The target is an ester cyclase from Cyanobacteriota, possibly a single domain of it: MSLEQNKAIVLQFYKAYNQGNLEQAKELIAPNIVVHTLGTVIHGGDDFFEHMQKMRSTFPDSYHTFEDVIAEDDKVVTRGTFTGTHRLEFLGIPPTSKQVTCSCVQVDRLADGKIVDHWVLGDSLAMLQQLGKETL

The starting design is a 65-residue minibinder: SDNPDDVGLTPAQIVERNRKHRLALKFAVRVAEEQLEESKSLGFGEQVLLLQKGLQLLDRAIRAR

Here is the predicted structure of the unmutated complex.
């Protein structure tokens, strides 16, 4: 797979996610994907799909935009902004109807045209502060 | 070069831009792996603060490339 093909796969994944087409997004992840996120690891495409469903339920208008997309070797790094409106309990905070905007960086490893590892670094402090949580 | 990002650059500038690009990606990968692994052994508040610091470093490094 070329670097441009790897970029395209990752951008197609986020396009599908942004449109709420989670079944299409799932088609771009490996069945044995490993997802590294805040304090935990998600194993397998089915569990990551469930996680995406929960995130879309919590922020139904969630949307990722990217200012930078970098590919080298078997990895793609995306840097940009997450936006969403808080509609369900999140990190112990009851729904607030507030819109959040926060920076994010993701790293994705590609193999055989699929995402096989996914690392998420989101600005959770900024998100929590915007949702009204003044202390951790 | 057929890469549209090469337009207006000398060969030396292309080599340097590509070197910075690769270094920024390798740094981003290292930070993501190390900080997310470290976060597994931290409490929630500490996890949030660690990842914010890592994100600020990545944001600066990627934007500066």
């Amino acid at each position: 797979m070329s670097l441009e093909q790897n970029k395209a796969i990752v951008l197609q994944f986020y396009k599908a996610y942004n449109q709420g087409n989670l079944e299409q997004a799932k088609e771009l992840i490996a069945p044995n994907i490993v997802v590294h996120t805040l304090g935990t690891v998600i194993h397998g495409g089915d569990d990551f799909f469930e996680h995406m469903q929960k995130m879309r339920s919590t922020f139904p208008d969630s949307y990722h935009t990217f200012e930078d997309v970098i590919a080298e070797d078997d990895k793609v790094v995306t840097r940009g902004t997450f936006t969403g409106t808080h509609r369900l309990e999140f990190l112990g905070i009851p729904p607030t109807s507030k819109q959040v905007t926060c920076s994010c960086v993701q790293v994705d490893r590609l193999a055989d045209g699929k995402i096989v590892d996914h690392w998420v670094l989101g600005d959770s402090l900024a998100m929590l502060q915007q949702l009204g949580k003044e202390t951790l | 070069s057929d890469n549209p990002d090469d337009v207006g650059l000398t060969p030396a500038q292309i080599v340097e831009r590509n070197r910075k690009h690769r270094l920024a990606l390798k740094f981003a990968v290292r930070v993501a792996e190390e900080q997310l692994e470290e976060s597994k052994s931290l409490g929630f508040g500490e996890q949030v603060l660690l990842l914010q610091k890592g994100l600020q470093l990545l944001d600066r490094a990627i934007r500066a490339r």

The site lies mainly on the target's β-strands, where Ile70, Val77, Val105, Trp119 and Leu121 offer nonpolar surface alongside the charged Asp68, Glu72, Lys75 and Arg79. It extends to a group of target leucines, including Leu38, Leu125 and Leu128. The binder covers it with two helices. All structures and binding effects described here come from computation, and none has been measured. Below, residues belong to the binder unless marked as the target's, and each design is built on and compared with the incumbent, the best design so far.

Design 1 carries p.Ile62Met, late in helix 2, and predicted binding is unchanged. Methionine keeps the contact with target Arg79 and trades target Asp68 for Ile70 and Val77, apparently an even exchange. The starting design remains the incumbent.

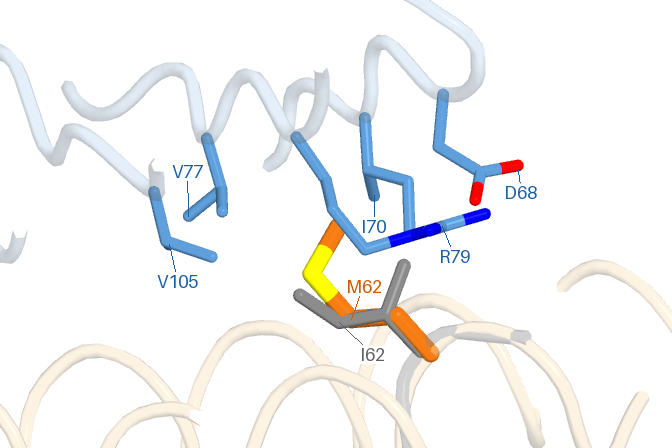
p.Ile62Met is shown with the old side chain in gray, the new one in orange, and target Asp68, Ile70, Val77 and Arg79 in blue. Dashes in these pictures mark polar contacts in a single prediction; the discussion ignores those that don't recur across predictions.

Design 2 combines p.Leu51Asn and p.Leu55Phe in helix 2, and predicted binding is greatly improved. Asn51 keeps leucine's contact with target Leu38 and adds hydrogen bonds to target Ser124 and the backbone of target Val120 and Gly122. Phe55 covers target Ser103 to Val105, Gly122 and Asp123, as leucine does, and also reaches target Leu121. Polar pairing and broader packing may both contribute, and both changes are carried forward.

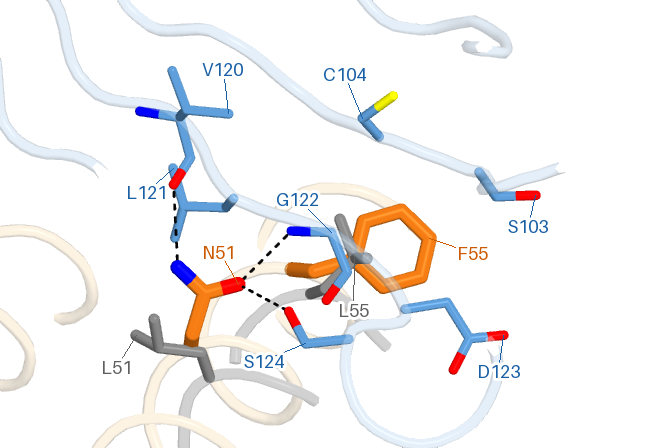
p.Leu51Asn and p.Leu55Phe are shown with target Ser103, Cys104 and Val120 to Ser124.

With p.Leu25Ile and p.Glu37Asp in helix 1, design 3 is expected to be a weaker binder. Ile25 touches more of the surface around target Ile70, but the shorter Asp37 loses glutamate's glancing contact with target His36 and Trp119. Polar links from Glu33 to target Lys75 and from Lys40 to target His36 also disappear. Neither change can be blamed alone.

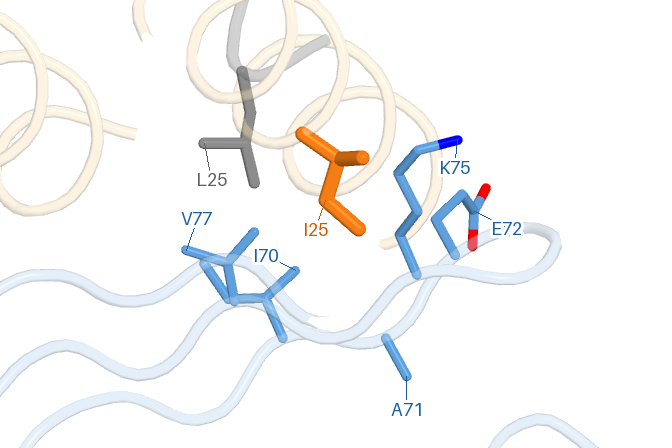
p.Leu25Ile is shown with target Ile70 to Glu72, Lys75 and Val77.

The pair p.Glu37Lys and p.Leu49Arg in design 4 is predicted to be neutral. Lys37 rests on target Trp119, and Arg49 preserves leucine's contact with target Leu136, plausibly through its aliphatic stem. The Lys40 hydrogen bond is lost here too, so it seems dispensable.

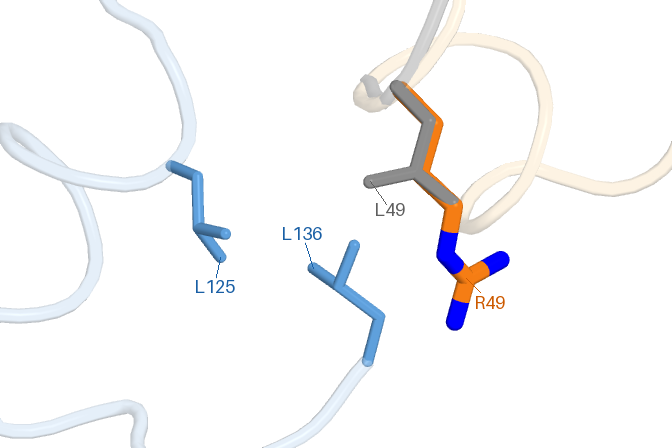
p.Leu49Arg is shown with target Leu125 and Leu136.

In design 5, p.His21Asn in helix 1 is predicted to be beneficial. Histidine has no lasting contact, whereas the smaller asparagine meets target Ile70. Near the N-terminus, Asn3 gains a hydrogen bond to target Glu4 and Asp5 a salt bridge to target Lys7, so the benefit may reflect a shifted pose. This design becomes the incumbent.

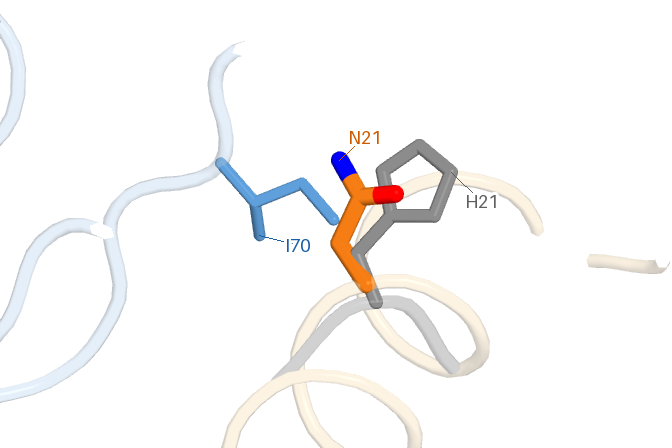
p.His21Asn is shown with target Ile70, the old binder overlaid on the new pose.

Design 6 introduces p.Asp59Arg and p.Arg65His near the C-terminus, and predicted binding is sharply reduced. The salt bridges from Asp59 to target Arg79 and from Arg65 to target Asp68 both vanish. Arg59 now lies against target Arg79, with Arg63 already nearby, so repulsion probably adds to the cost.

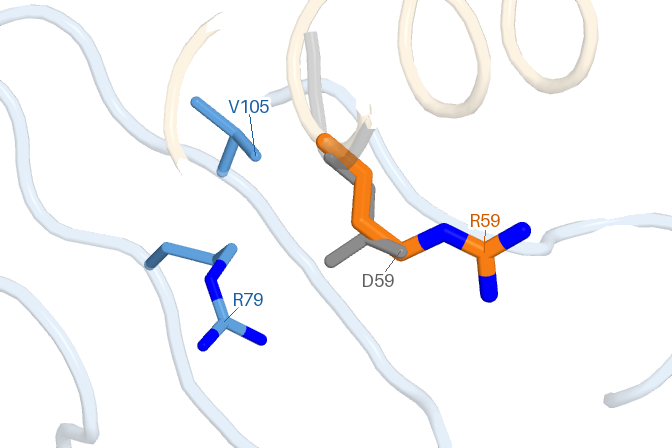
p.Asp59Arg is shown with target Arg79 and Val105.

For design 7, p.Ala32Met in helix 1 leaves predicted binding unchanged. The longer side chain stays on target Trp119 and reaches target Val107, but Leu25 and Ala28 lose contact with target Ala71 and Val77, respectively, which may cancel the gain.

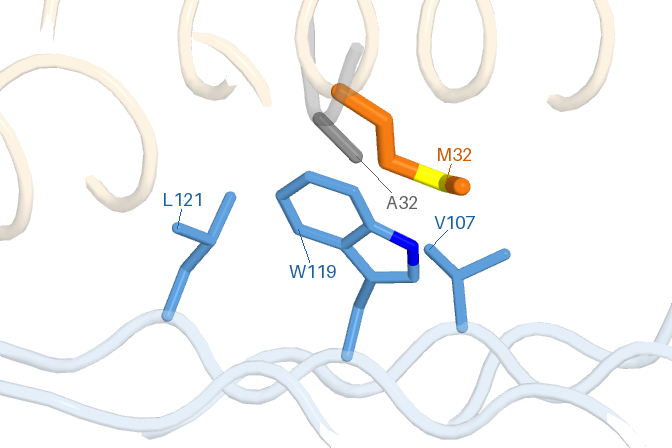
p.Ala32Met is shown with target Val107, Trp119 and Leu121.

Design 8, with p.Ile62Val, is expected to bind more weakly. Valine still touches target Asp68, Ile70 and Arg79 but no longer target Val105. Since methionine is tolerated, the position seems to need at least the bulk of isoleucine.

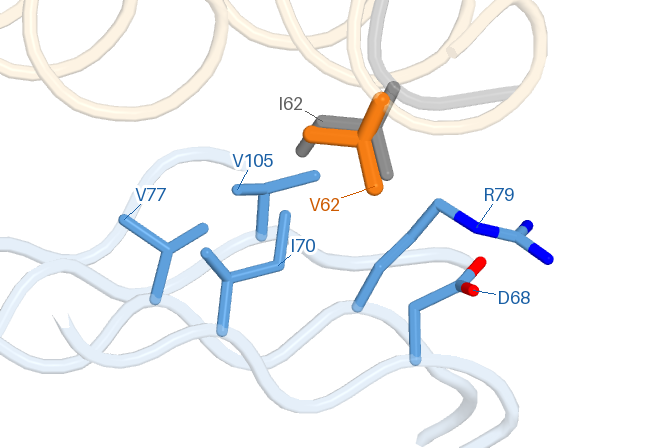
p.Ile62Val is shown with target Asp68, Ile70, Arg79 and Val105.

Together, p.Leu36Asn and p.Ile62Trp in design 9 are predicted to be deleterious. Asn36 adds a hydrogen bond to target His36, and Trp62 exchanges target Val105 for Val77. Meanwhile, target Arg79 loses its salt bridge with Asp59 and its contact with Arg63. The large indole may crowd this region, although its effect is not isolated.

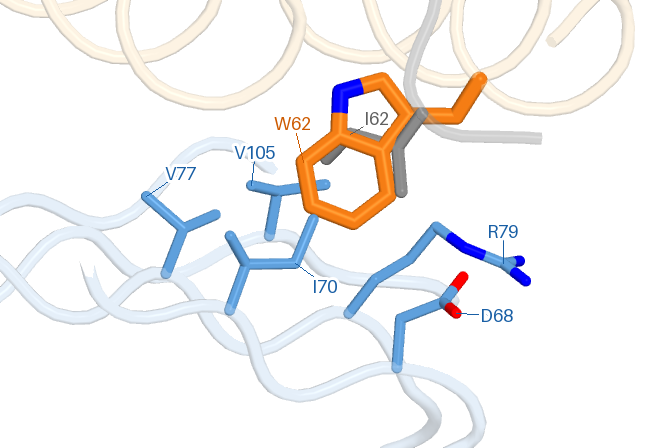
p.Ile62Trp is shown with target Asp68, Ile70, Val77 and Arg79.

Design 10 pairs p.Leu36Ala in helix 1 with p.Leu58Ile in helix 2 and is expected to be a stronger binder. Ala36 still touches target His36, while Ile58 adds target Leu121 to the existing contact with target Val105. Ala32 now reaches target Val107 and Glu33 target Trp119, suggesting that helix 1 settles closer, though Ile62 leaves target Val105. Both changes enter the incumbent.

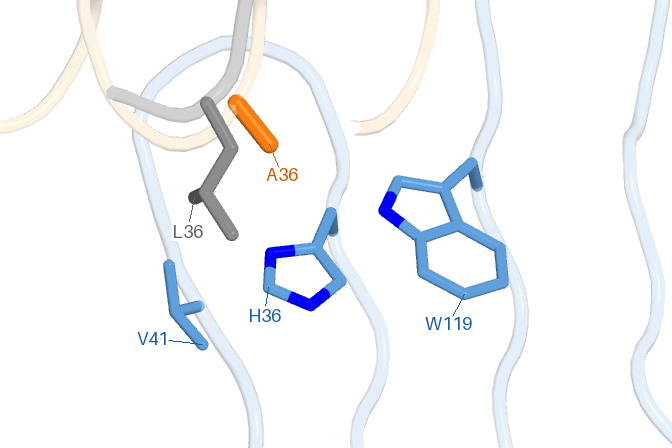
p.Leu36Ala is shown with target His36, Val41 and Trp119.

With p.Asp2Leu and p.Phe55Met, design 11 shows essentially unchanged predicted binding. Position 2, in the N-terminal loop, makes no persistent contact in either form. Met55 touches the same target residues as phenylalanine, including Leu121, so a long, flexible side chain can apparently replace the ring.

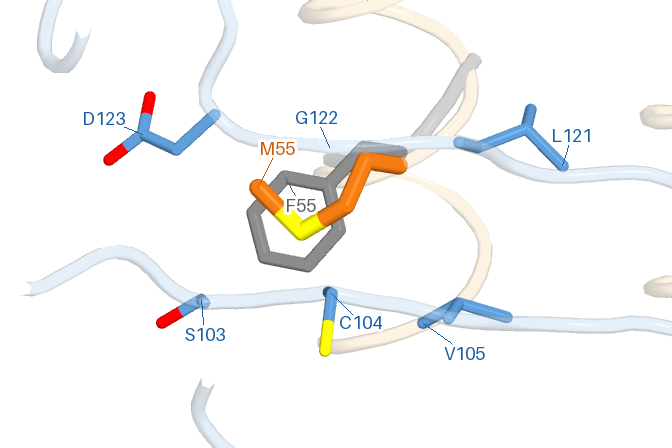
p.Phe55Met is shown with target Ser103 to Val105 and Leu121 to Asp123.

In design 12, p.Phe44Tyr early in helix 2 is predicted to be neutral. Phenylalanine sits against target Leu38, Leu91 and Leu128, which the more polar tyrosine only grazes. Close packing here seems to matter little.

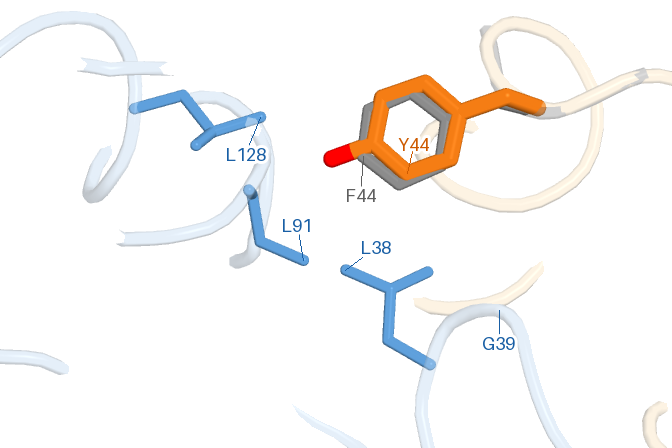
p.Phe44Tyr is shown with target Leu38, Gly39, Leu91 and Leu128.

Design 13 carries p.Gln35Val and p.Ile62Phe and is expected to bind about as well as the incumbent. Val35 keeps glutamine's contact with target Leu121. Phe62 retains isoleucine's partners and adds target Val77, while hydrogen bonds elsewhere are both gained and lost. A single ring appears to fit at position 62.

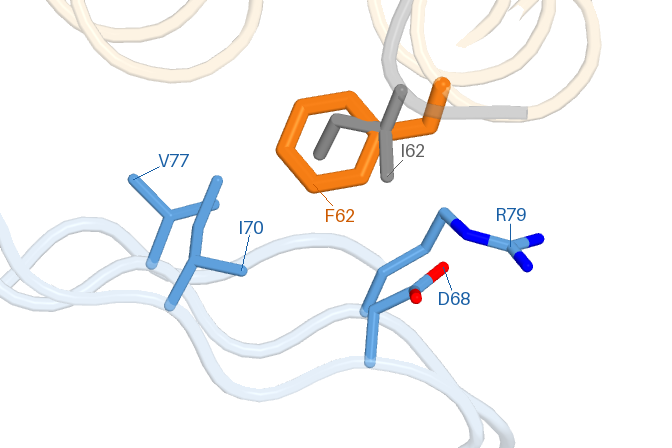
p.Ile62Phe is shown with target Asp68, Ile70, Val77 and Arg79.

The change in design 14, p.Asp59Ser, is predicted to be neutral. Serine gives up the salt bridge and only brushes target Arg79. That bridge therefore seems optional, and the penalty in design 6 more likely comes from the added positive charge, the loss of Arg65, or both.

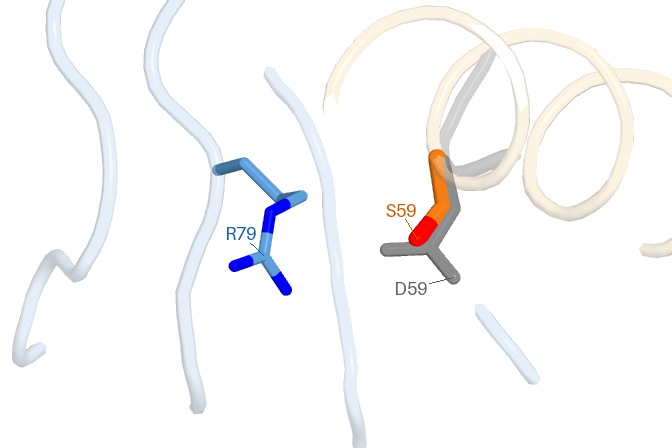
p.Asp59Ser is shown with target Arg79.

Design 15 carries p.Phe55Ile, and predicted binding is reduced. Isoleucine loses target Ser103 and Cys104, and nearby Asn51 loses its hydrogen bond to the backbone of target Val120. The β-branched side chain seems too short to span the surface that phenylalanine and methionine cover.

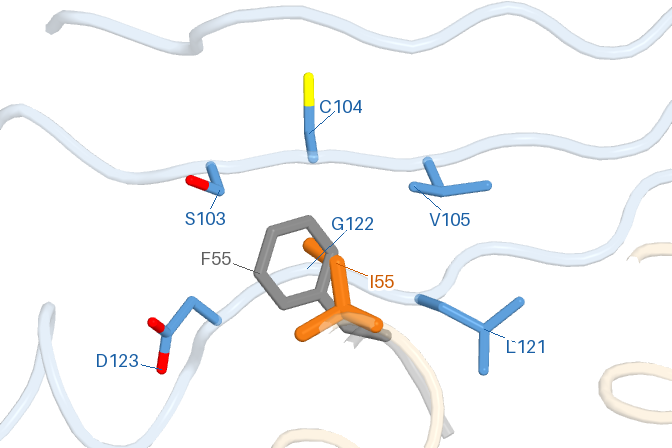
p.Phe55Ile is shown with target Ser103 to Val105 and Leu121 to Asp123.

In design 16, p.Ala32Lys is predicted to be deleterious. Lysine keeps target Val107 and Trp119 and forms a salt bridge with target Asp117, but Ala28, Glu33 and Gln35 all lose packing. Because methionine is tolerated, a charge beside nonpolar residues is a likelier cause than length alone.

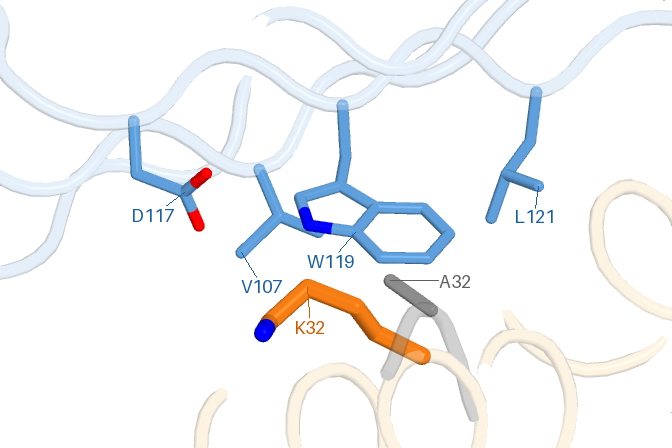
p.Ala32Lys is shown with target Val107, Asp117, Trp119 and Leu121.

Combining p.Gly54Ile and p.Phe55Leu, design 17 is expected to be a weaker binder. Ile54 presses on target Leu121, which glycine hardly reaches, but Leu55 lacks phenylalanine's contact with that residue. Asn51 again loses its bond to target Val120. Either added bulk at 54 or reduced reach at 55 could be responsible.

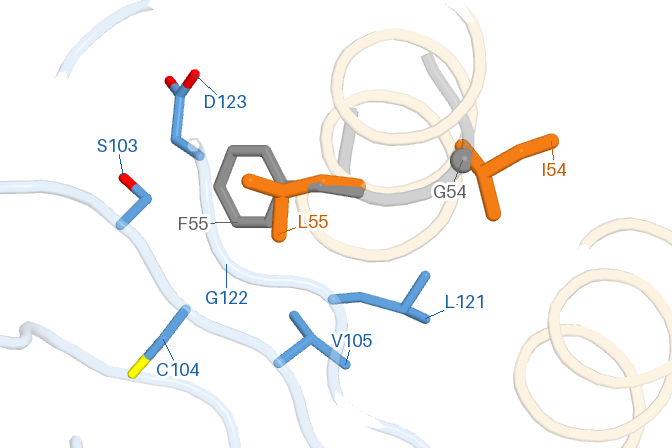
p.Gly54Ile and p.Phe55Leu are shown with target Ser103 to Val105 and Leu121 to Asp123.

In design 18, p.Arg22Asn in helix 1 leaves predicted binding unchanged. Asparagine stays in contact with target Glu72 without arginine's salt bridge, suggesting that this charge pair contributes little.

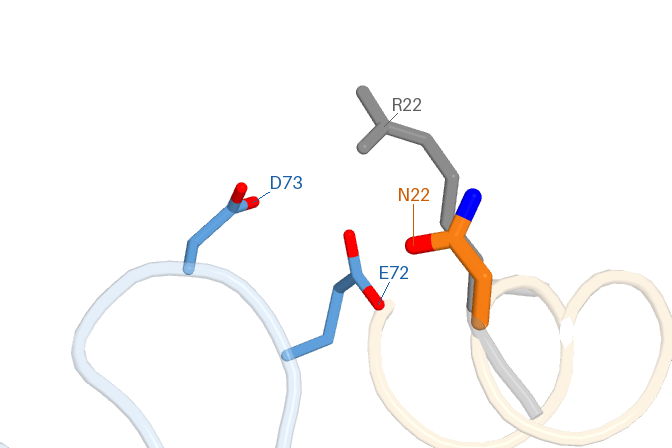
p.Arg22Asn is shown with target Glu72 and Asp73.

Design 19 introduces p.Asn21Tyr and p.Val48Met, and predicted binding is reduced. Tyr21 still meets target Ile70, while Met48 in helix 2 stays among the target leucines but loses target Leu125. Asn51 also loses its hydrogen bond to target Ser124. Either larger side chain may disturb the fit.

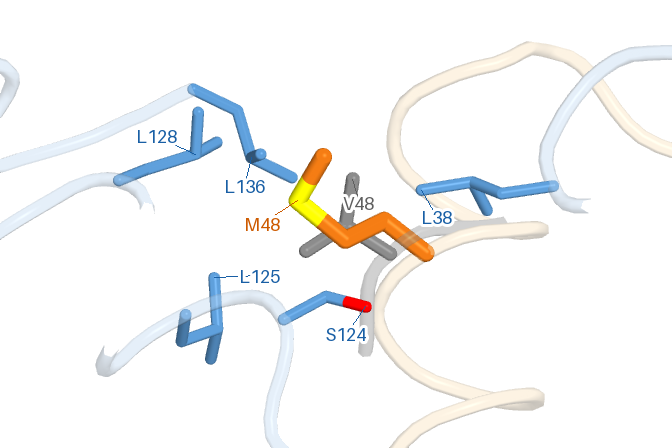
p.Val48Met is shown with target Leu38, Ser124, Leu125, Leu128 and Leu136.

Design 10 is the best overall, with a confidently modelled interface and predicted binding greatly improved over the start. It carries p.His21Asn, p.Leu36Ala, p.Leu51Asn, p.Leu55Phe and p.Leu58Ile: SDNPDDVGLTPAQIVERNRKNRLALKFAVRVAEEQAEESKSLGFGEQVLLNQKGFQLIDRAIRAR

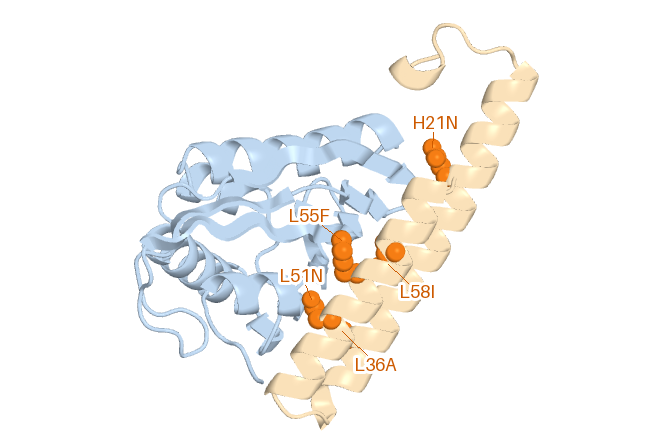
The final complex is shown with the target in pale blue, the binder in pale orange, and side chains that differ from the start as orange spheres.

The predictions favor an interface centred on helix 2. Asn51 supplies hydrogen bonds to target Val120, Gly122 and Ser124, and several designs with reduced predicted binding lose one of them. Position 55 suits phenylalanine or methionine, long enough to span from target Ser103 to target Leu121. Val48 and Ile58 provide flanking nonpolar contacts, and position 62 accepts isoleucine, methionine or phenylalanine. On helix 1, the predictions favor asparagine at 21, a nonpolar residue at 32, and alanine at 36 in combination with Ile58.

The salt bridges at 22 and 59 appear dispensable. The predictions argue against isoleucine at 55, valine at 62 and lysine at 32 and, less certainly because it is tested only in a pair, tryptophan at 62. They disfavor most strongly the combination of a positive charge at 59, facing target Arg79, with the loss of Arg65.